Editing a minibinder against a ferritin-like protein

The target is a ferritin-like domain-containing protein from Desulfitobacteriaceae.

Target sequence: MIRDEISMIRFFDFRGKKGIIMEKYLIRTEMEPQEIYSRLDHVQSDQLPKVRKALRKLHAFEMMAVNIYRMQITAENTDFNRLIIQAMTNEMTHVQDFQAKIYEFGSRPSPTRFFNALLGMFLGLSSRLRGKKAILAMGIWTETKAVEDYQAIISSVRWDKETLDVIKHNLDDEYHHIETLKKVLEQI

Starting binder: MTDEEKIEAAMRKAARGFARLLARMGEMTPEEIKAYLRQVARETFGILGEEAREDLEDWERHILGV

The predicted pose of the binder on its target:
């Protein structure tokens, strides 16, 4: 079931189209850079450049992952296609999580995220053209690279607890993706 | 160039590079594909400016293993 409160909040936070800013919601939707000092005191000042760099890197990588899966999805009503849709939608939640954290630490997403999105489209389409085994192998490669990033960042940066919890939650998702994709690959 | 113009130019360059790669990759070795991807990245990040140079180095290590 989709979380109705979150869906409602995001609908009302659709800036530029409605002209309405909903101030009652607990989920951060957008902050100006000058307003993003709410987590600056949550980490040591010497860690802040590392925090910002790590979040921008994770965000850009997740942008690639979303677009890989997006290009692999078809119109077919198959369990295989539903698996890829599930993976894609989960990676979209990671993009949202890290983008929100970027703003909370007074930063902005990297312009290189656009390159990663295009790279993802290329990798996704090329693997789709080669068939199911290539699709699964690309997903396993992608998630394995993500795990390497997550693990390095967790060990090398002194995070505040709330941000670390988000990072660890999303890392657990990547392990589950790898396990699922490998099981399917073994069956075909 | 404005930041928006840089991003647009970089995206056009990258899109053309990936389109060419998609058309030709069946004739290329894995090492040739990797080298081509590196070149596309270098050209794209170069258009984005000096701030993207560190991101390029990180990208090369992480994605390409170089």
């Amino acid at each position: 079931m989709i979380r109705d409160e979150i869906s409602m909040i995001r609908f009302f936070d659709f800036r530029g189209k409605k002209g309405i800013i909903m101030e009652k919601y607990l989920i951060r939707t957008e902050m100006e850079p000058q307003e993003i000092y709410s987590r600056l005191d949550h980490v040591q000042s010497d860690q802040l450049p590392k925090v910002r760099k790590a979040l921008r890197k994770l965000h850009a990588f997740e942008m690639m992952a979303v677009n890989i899966y997006r290009m692999q999805i078809t119109a077919e009503n198959t369990d295989f296609n539903r698996l890829i849709i599930q993976a894609m939608t989960n990676e979209m939640t990671h993009v949202q999580d890290f983008q929100a954290k970027i703003y909370e630490f007074g930063s902005r997403p990297s312009p290189t995220r656009f390159f990663n999105a295009l790279l993802g489209m290329f990798l996704g389409l090329s693997s789709r053209l080669r068939g199911k085994k290539a699709i699964l192998a690309m997903g396993i490669w992608t998630e394995t690279k993500a795990v390497e990033d997550y693990q390095a960042i967790i060990s090398s940066v002194r995070w505040d607890k709330e941000t670390l919890d988000v990072i660890k939650h999303n890392l657990d998702d990547e392990y589950h993706h790898i396990e699922t994709l490998k099981k399917v690959l073994e069956q075909i | 160039m404005t930041d928006e113009e840089k991003i647009e130019a970089a995206m056009r360059k990258a899109a053309r590079g990936f389109a060419r790669l998609l058309a030709r990759m069946g004739e290329m070795t894995p090492e040739e594909i990797k080298a081509y991807l590196r070149q596309v990245a270098r050209e794209t990040f170069g258009i984005l400016g000096e701030e993207a140079r560190e991101d390029l180095e990180d990208w090369e290590r992480h994605i390409l293993g170089v």

Every structure and change in binding described here is predicted, not measured.

Q: What happens to binding when the binder's methionine 11 goes to histidine and alanine 52 to asparagine?

A: It likely falls sharply. Met11 rests against the target's Phe114 and Leu118, while Ala52 only grazes its Thr112. The variant has no reliable docked structure. Polar histidine may suit that greasy patch poorly, though either edit could be responsible. The starting design remains the incumbent, the best so far.

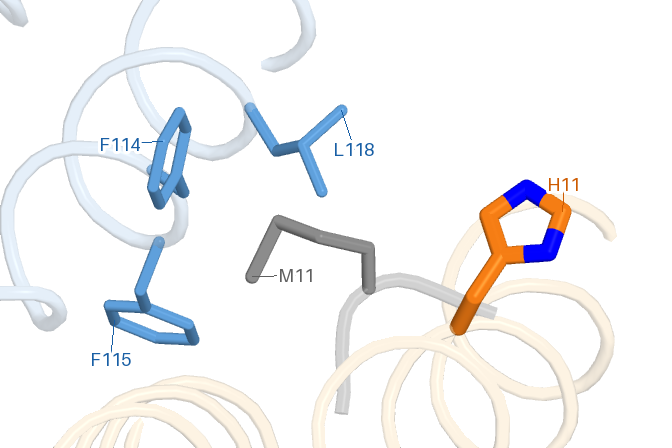
Methionine 11 to histidine, overlaid on the earlier pose near Phe114, Phe115 and Leu118, with the old side chain gray, the new one orange and target residues blue. Each close-up shows one of several predicted models, with close polar atoms joined by dashes; only those that persist from model to model count as bonds in the text.

Q: If I change methionine 25 to glutamine and leucine 48 to phenylalanine, does binding go down?

A: Yes, it is predicted to drop. Gln25 keeps methionine's contact with the target's Phe122 and hydrogen-bonds to Ser126. Phe48 keeps leucine's contact with target Pro111 but loses Thr112. The new hydrogen bond may not repay the lost packing. Neither edit is kept.

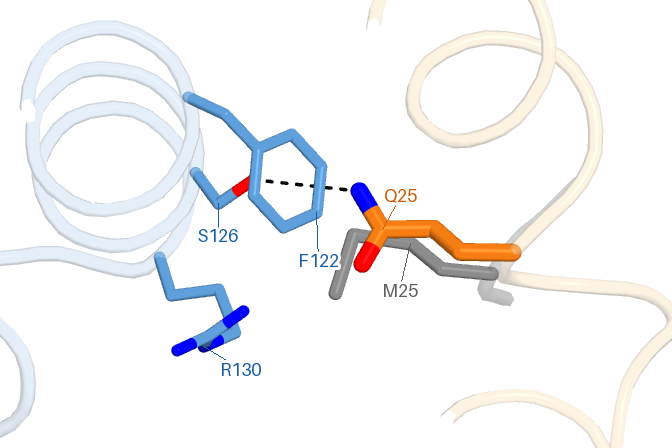
Methionine 25 to glutamine, with target Phe122, Ser126 and Arg130.

Q: Would the binder do better or worse after leucine 21 to valine and glutamate 54 to serine?

A: Much worse, by prediction. Val21 still meets the target's Phe122, but the binder's Met25 no longer does. Ser54 gives up glutamate's salt bridge to target Lys53. Either loss could matter, and the incumbent stays.

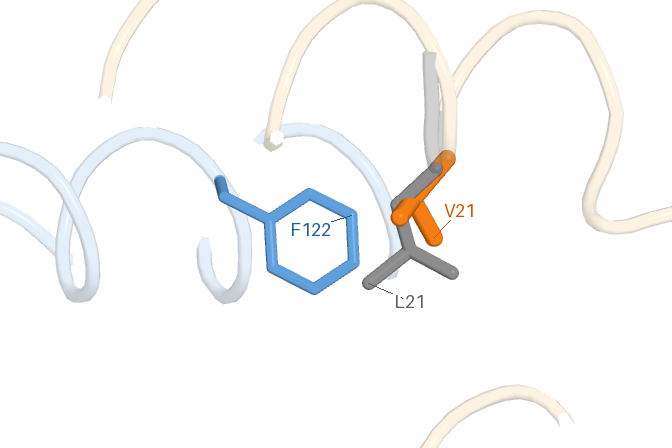
Leucine 21 to valine, beside target Phe122.

Q: Tell me whether phenylalanine 45 to tryptophan, with aspartate 58 to asparagine, affects binding.

A: It seems to: predicted binding weakens greatly. In the incumbent, Phe45 lies against the target's Thr112 and Phe115, and Asp58 pairs with its Lys53. The variant cannot be placed reliably. Tryptophan may be too bulky, and neutral asparagine cannot form a salt bridge. Both edits are dropped.

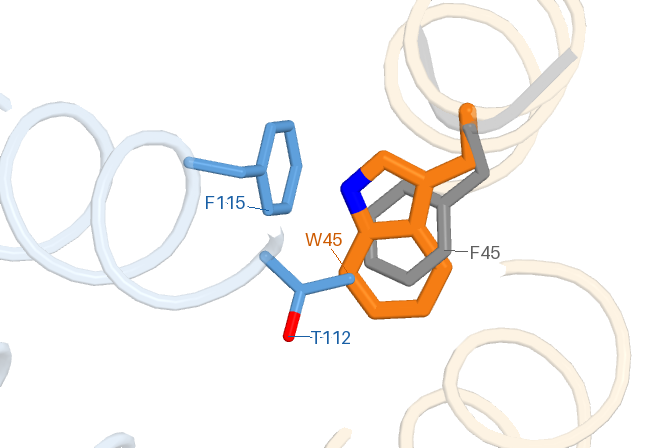
Phenylalanine 45 to tryptophan, overlaid on the earlier pose near target Thr112 and Phe115.

Q: What do leucine 21 to glutamine and glutamate 54 to methionine do to affinity?

A: They lower predicted affinity steeply, leaving no trustworthy pose. Glutamine puts a polar amide where leucine meets the target's Phe122, and methionine removes the charge facing its Lys53. The same two positions again change together, so their effects remain entangled. The incumbent stands.

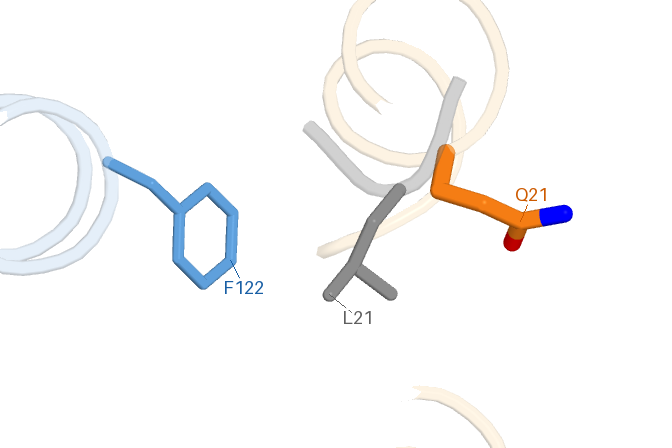
Leucine 21 to glutamine, overlaid on the earlier pose beside target Phe122.

Q: What happens to binding with leucine 21 to valine and leucine 22 to isoleucine?

A: It likely goes far down. Both leucines, in the first helix, touch the target's Phe122, and Leu22 also reaches Leu125 and Ser126. The variant's placement is uncertain. Its new side chains are still hydrophobic, but they branch near the backbone, which may spoil the fit or weaken the helix. Neither carries forward.

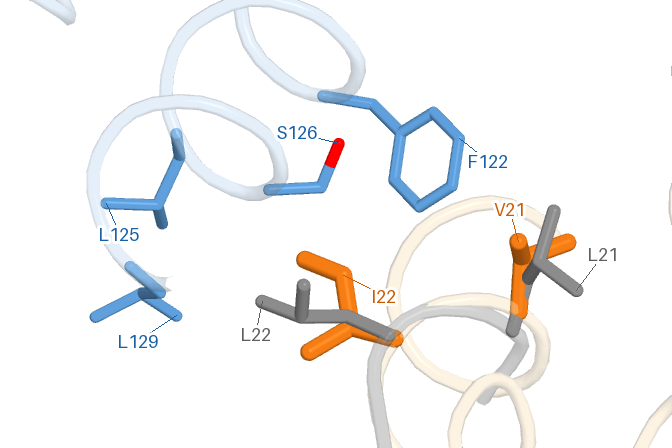
Leucine 22 to isoleucine and leucine 21 to valine, overlaid on the earlier pose near target Phe122, Leu125, Ser126 and Leu129.

Q: If I introduce threonine 44 to serine and histidine 62 to arginine, does binding go down?

A: Yes, the predicted drop is large, and no dependable pose emerges. Serine lacks the methyl group of Thr44, which sits against the target's Phe115. His62 touches target Phe61 and hydrogen-bonds to Lys145 and Asp149, an arrangement that long, charged arginine may not fit. The incumbent is unchanged.

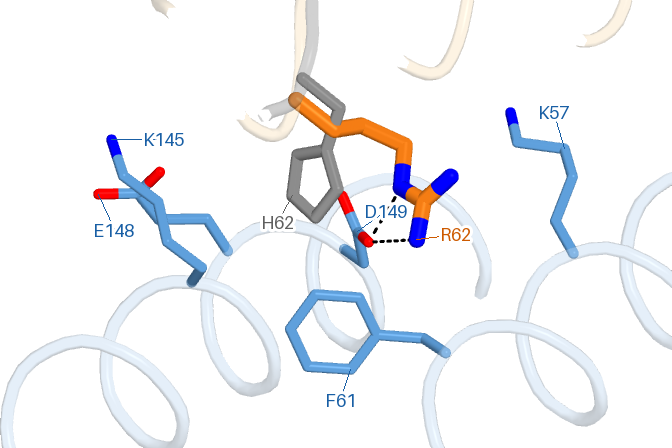
Histidine 62 to arginine, with target Lys57, Phe61, Lys145, Glu148 and Asp149.

Q: Is binding better or worse after methionine 11 to alanine and leucine 22 to phenylalanine?

A: Better, by prediction. Phe22 keeps leucine's contacts with the target's Phe122, Leu125 and Ser126 and adds Leu129. Ala11 loses target Leu118 but holds Phe114, which the binder's Ala10 and Thr44 now touch too. The ring plausibly covers more hydrophobic surface while alanine lets its neighbors approach, though this step cannot divide the credit. Both edits enter the new incumbent.

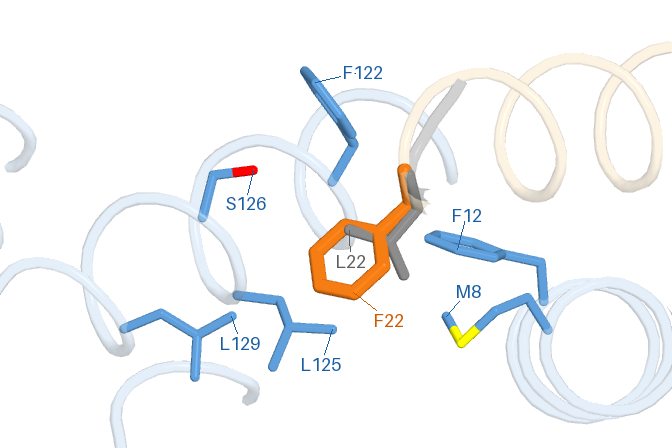
Leucine 22 to phenylalanine, with the old binder overlaid on the new pose, among target Met8, Phe12, Phe122, Leu125, Ser126 and Leu129.

Q: Do alanine 14 to leucine and phenylalanine 22 to tyrosine affect how the binder binds?

A: They seem to: computed binding is far weaker, with no credible pose. Ala14 sits against the target's Phe115, where leucine may lack room. Tyrosine adds a hydroxyl to a ring surrounded by target Phe122, Leu125 and Leu129, where it may find no partner. Both are set aside.

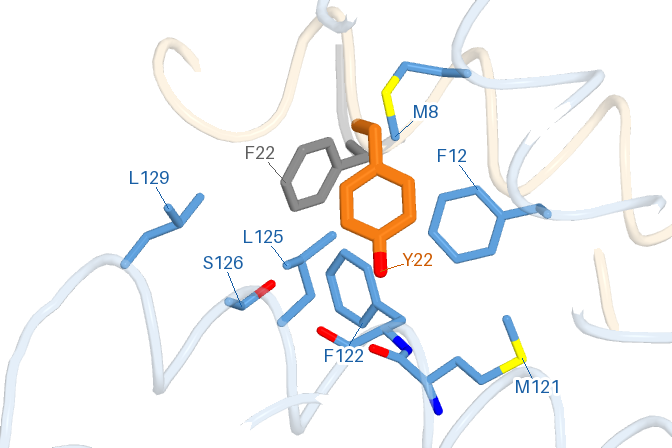
Phenylalanine 22 to tyrosine, overlaid on the earlier pose, with target residues including Phe12, Phe122, Leu125 and Leu129.

Q: Tell me what aspartate 3 to arginine and glycine 46 to alanine do to affinity.

A: They raise it, in the prediction. Neither original residue touches the target steadily. Arg3 just brushes its Pro111, and Ala46 makes no lasting contact, so the contacts explain little. Alanine may steady the second helix, since it favors helices more than glycine does. The incumbent takes both edits.

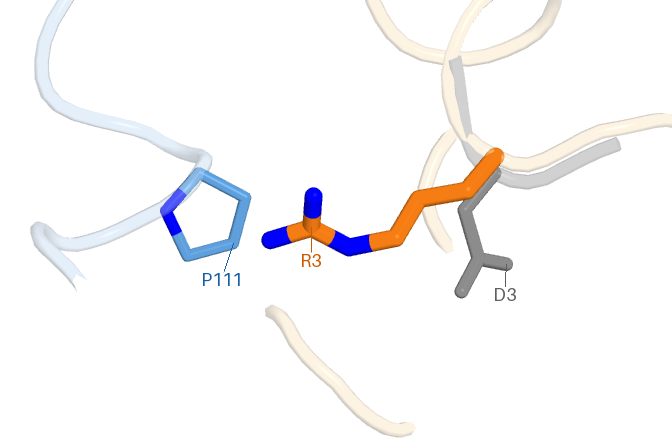
Aspartate 3 to arginine, near target Pro111.

Q: What happens to binding with arginine 20 to histidine and leucine 21 to phenylalanine?

A: It likely plunges, and the docking becomes unreliable. Arg20 forms a salt bridge with the target's Glu5, which shorter, mostly neutral histidine would struggle to keep. Phenylalanine may crowd target Phe122. Leu21 has now fared badly with smaller, polar and larger replacements, though never edited alone. The incumbent holds.

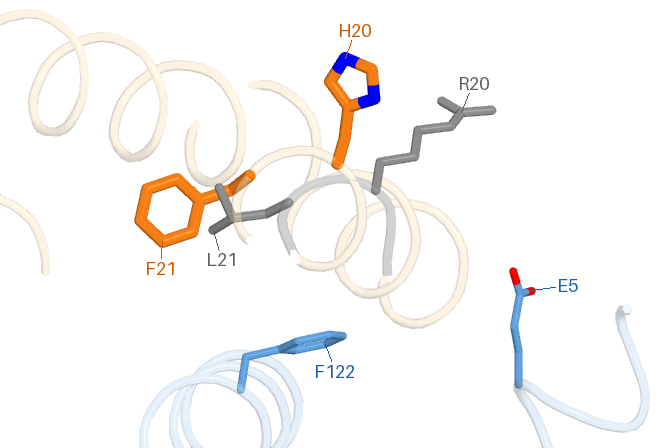
Leucine 21 to phenylalanine and arginine 20 to histidine, with target Glu5 and Phe122.

Q: If I make isoleucine 7 to tyrosine and leucine 37 to valine, does binding drop?

A: Yes, it is expected to. Ile7 contacts the target's Pro111 and Phe114, whereas Tyr7 keeps only Pro111. Position 37 is marginal either way, skimming target Leu119 as leucine, and Phe115 as well as valine. The lost Phe114 contact is a plausible cause. Neither edit stays.

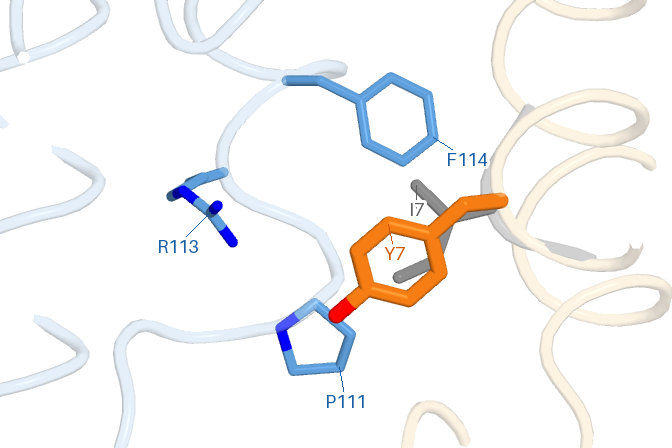
Isoleucine 7 to tyrosine, with target Pro111, Arg113 and Phe114.

Q: Would binding be better or worse after arginine 3 to phenylalanine and phenylalanine 18 to leucine?

A: Far worse, apparently, with no convincing predicted pose. Arg3 hardly meets the target, but Phe18 nestles among its Phe12, Phe115, Leu118, Leu119 and Phe122. Shrinking that central ring is the likelier cause, although it is not tested alone. The incumbent is retained.

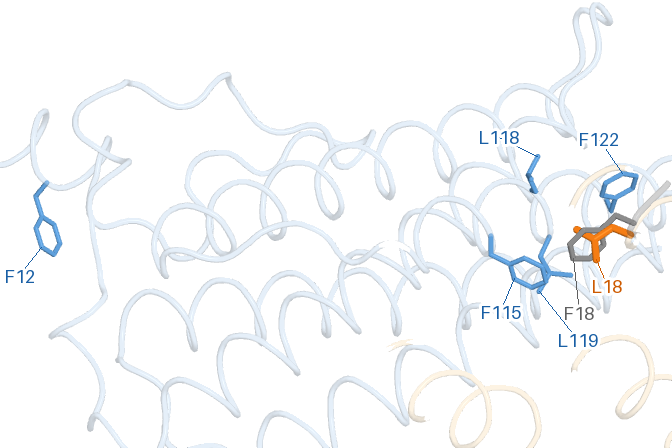
Phenylalanine 18 to leucine, among target Phe12, Phe115, Leu118, Leu119 and Phe122.

Q: Tell me whether glycine 17 to alanine and histidine 62 to phenylalanine affect binding.

A: They seem to: predicted binding improves. In this incumbent, His62 hydrogen-bonds to the target's Lys57 and, through its backbone, to Lys145. Phe62 trades these for packing against target Trp141. Position 17 makes no steady contact before or after. Aromatic packing, a firmer first helix, or both may account for the gain. This variant becomes the incumbent.

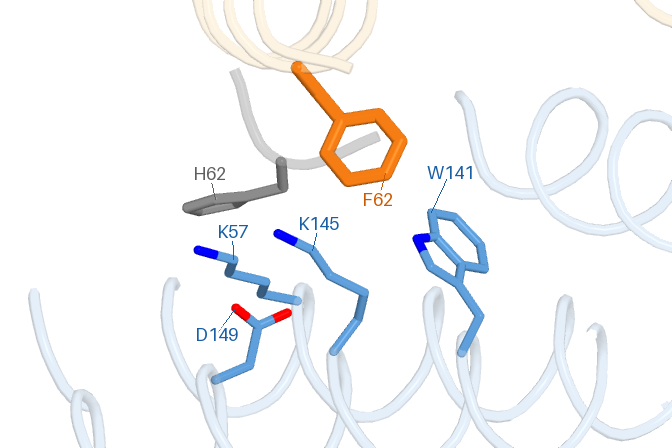
Histidine 62 to phenylalanine, with target Lys57, Trp141, Lys145 and Asp149.

Q: What do alanine 10 to leucine and tryptophan 59 to leucine do to affinity?

A: They lower computed affinity, and the binder shifts on the target. Ala10 touches the target's Phe114, whereas Leu10 only skims Pro111 and Thr112. Trp59 spans target Phe115, Asn116 and Leu119, but Leu59 reaches only Phe115. Added bulk at one site and lost coverage at the other may both contribute. Neither is adopted.

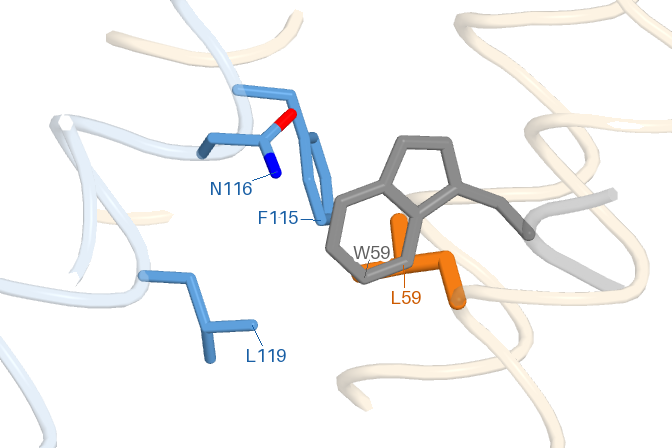
Tryptophan 59 to leucine, with target Phe115, Asn116 and Leu119.

The best design overall is the last incumbent, predicted to bind far better than the start and with a confidently modelled interface. It carries aspartate 3 to arginine, methionine 11 to alanine, glycine 17 to alanine, leucine 22 to phenylalanine, glycine 46 to alanine and histidine 62 to phenylalanine.

Final binder: MTREEKIEAAARKAARAFARLFARMGEMTPEEIKAYLRQVARETFAILGEEAREDLEDWERFILGV

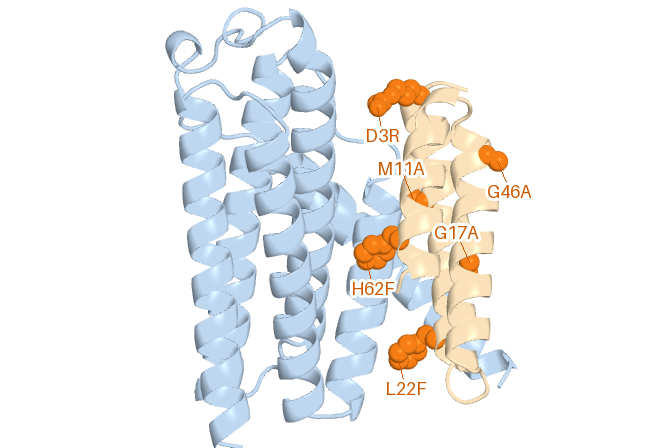
The final complex, with the target pale blue, the binder pale orange and side chains that differ from the start as orange spheres.

The predictions favor a binder that covers the target's hydrophobic stretch from Phe114 to Leu129. Phenylalanines at binder positions 18, 22 and 45 and tryptophan at 59 supply broad rings, while Leu21 and Met25 meet target Phe122. Small alanines at 10, 11 and 14 sit against target Phe114.

At the edges, the favored binder has Ile7 and Leu48 on target Pro111, Phe62 on Trp141, Arg20 paired with Glu5, and Asp55 hydrogen-bonded to Ser110 and Thr112. Alanine in place of glycine within its helices also accompanies predicted gains.

Since every step pairs two edits, the cautions are inferences. The predictions argue against polar groups at binder positions 11, 21 and 22, added bulk at 10, 14 and 45, smaller side chains at 18 and 59, replacing Leu21, and giving up the salt bridges to the target's Glu5 or Lys53.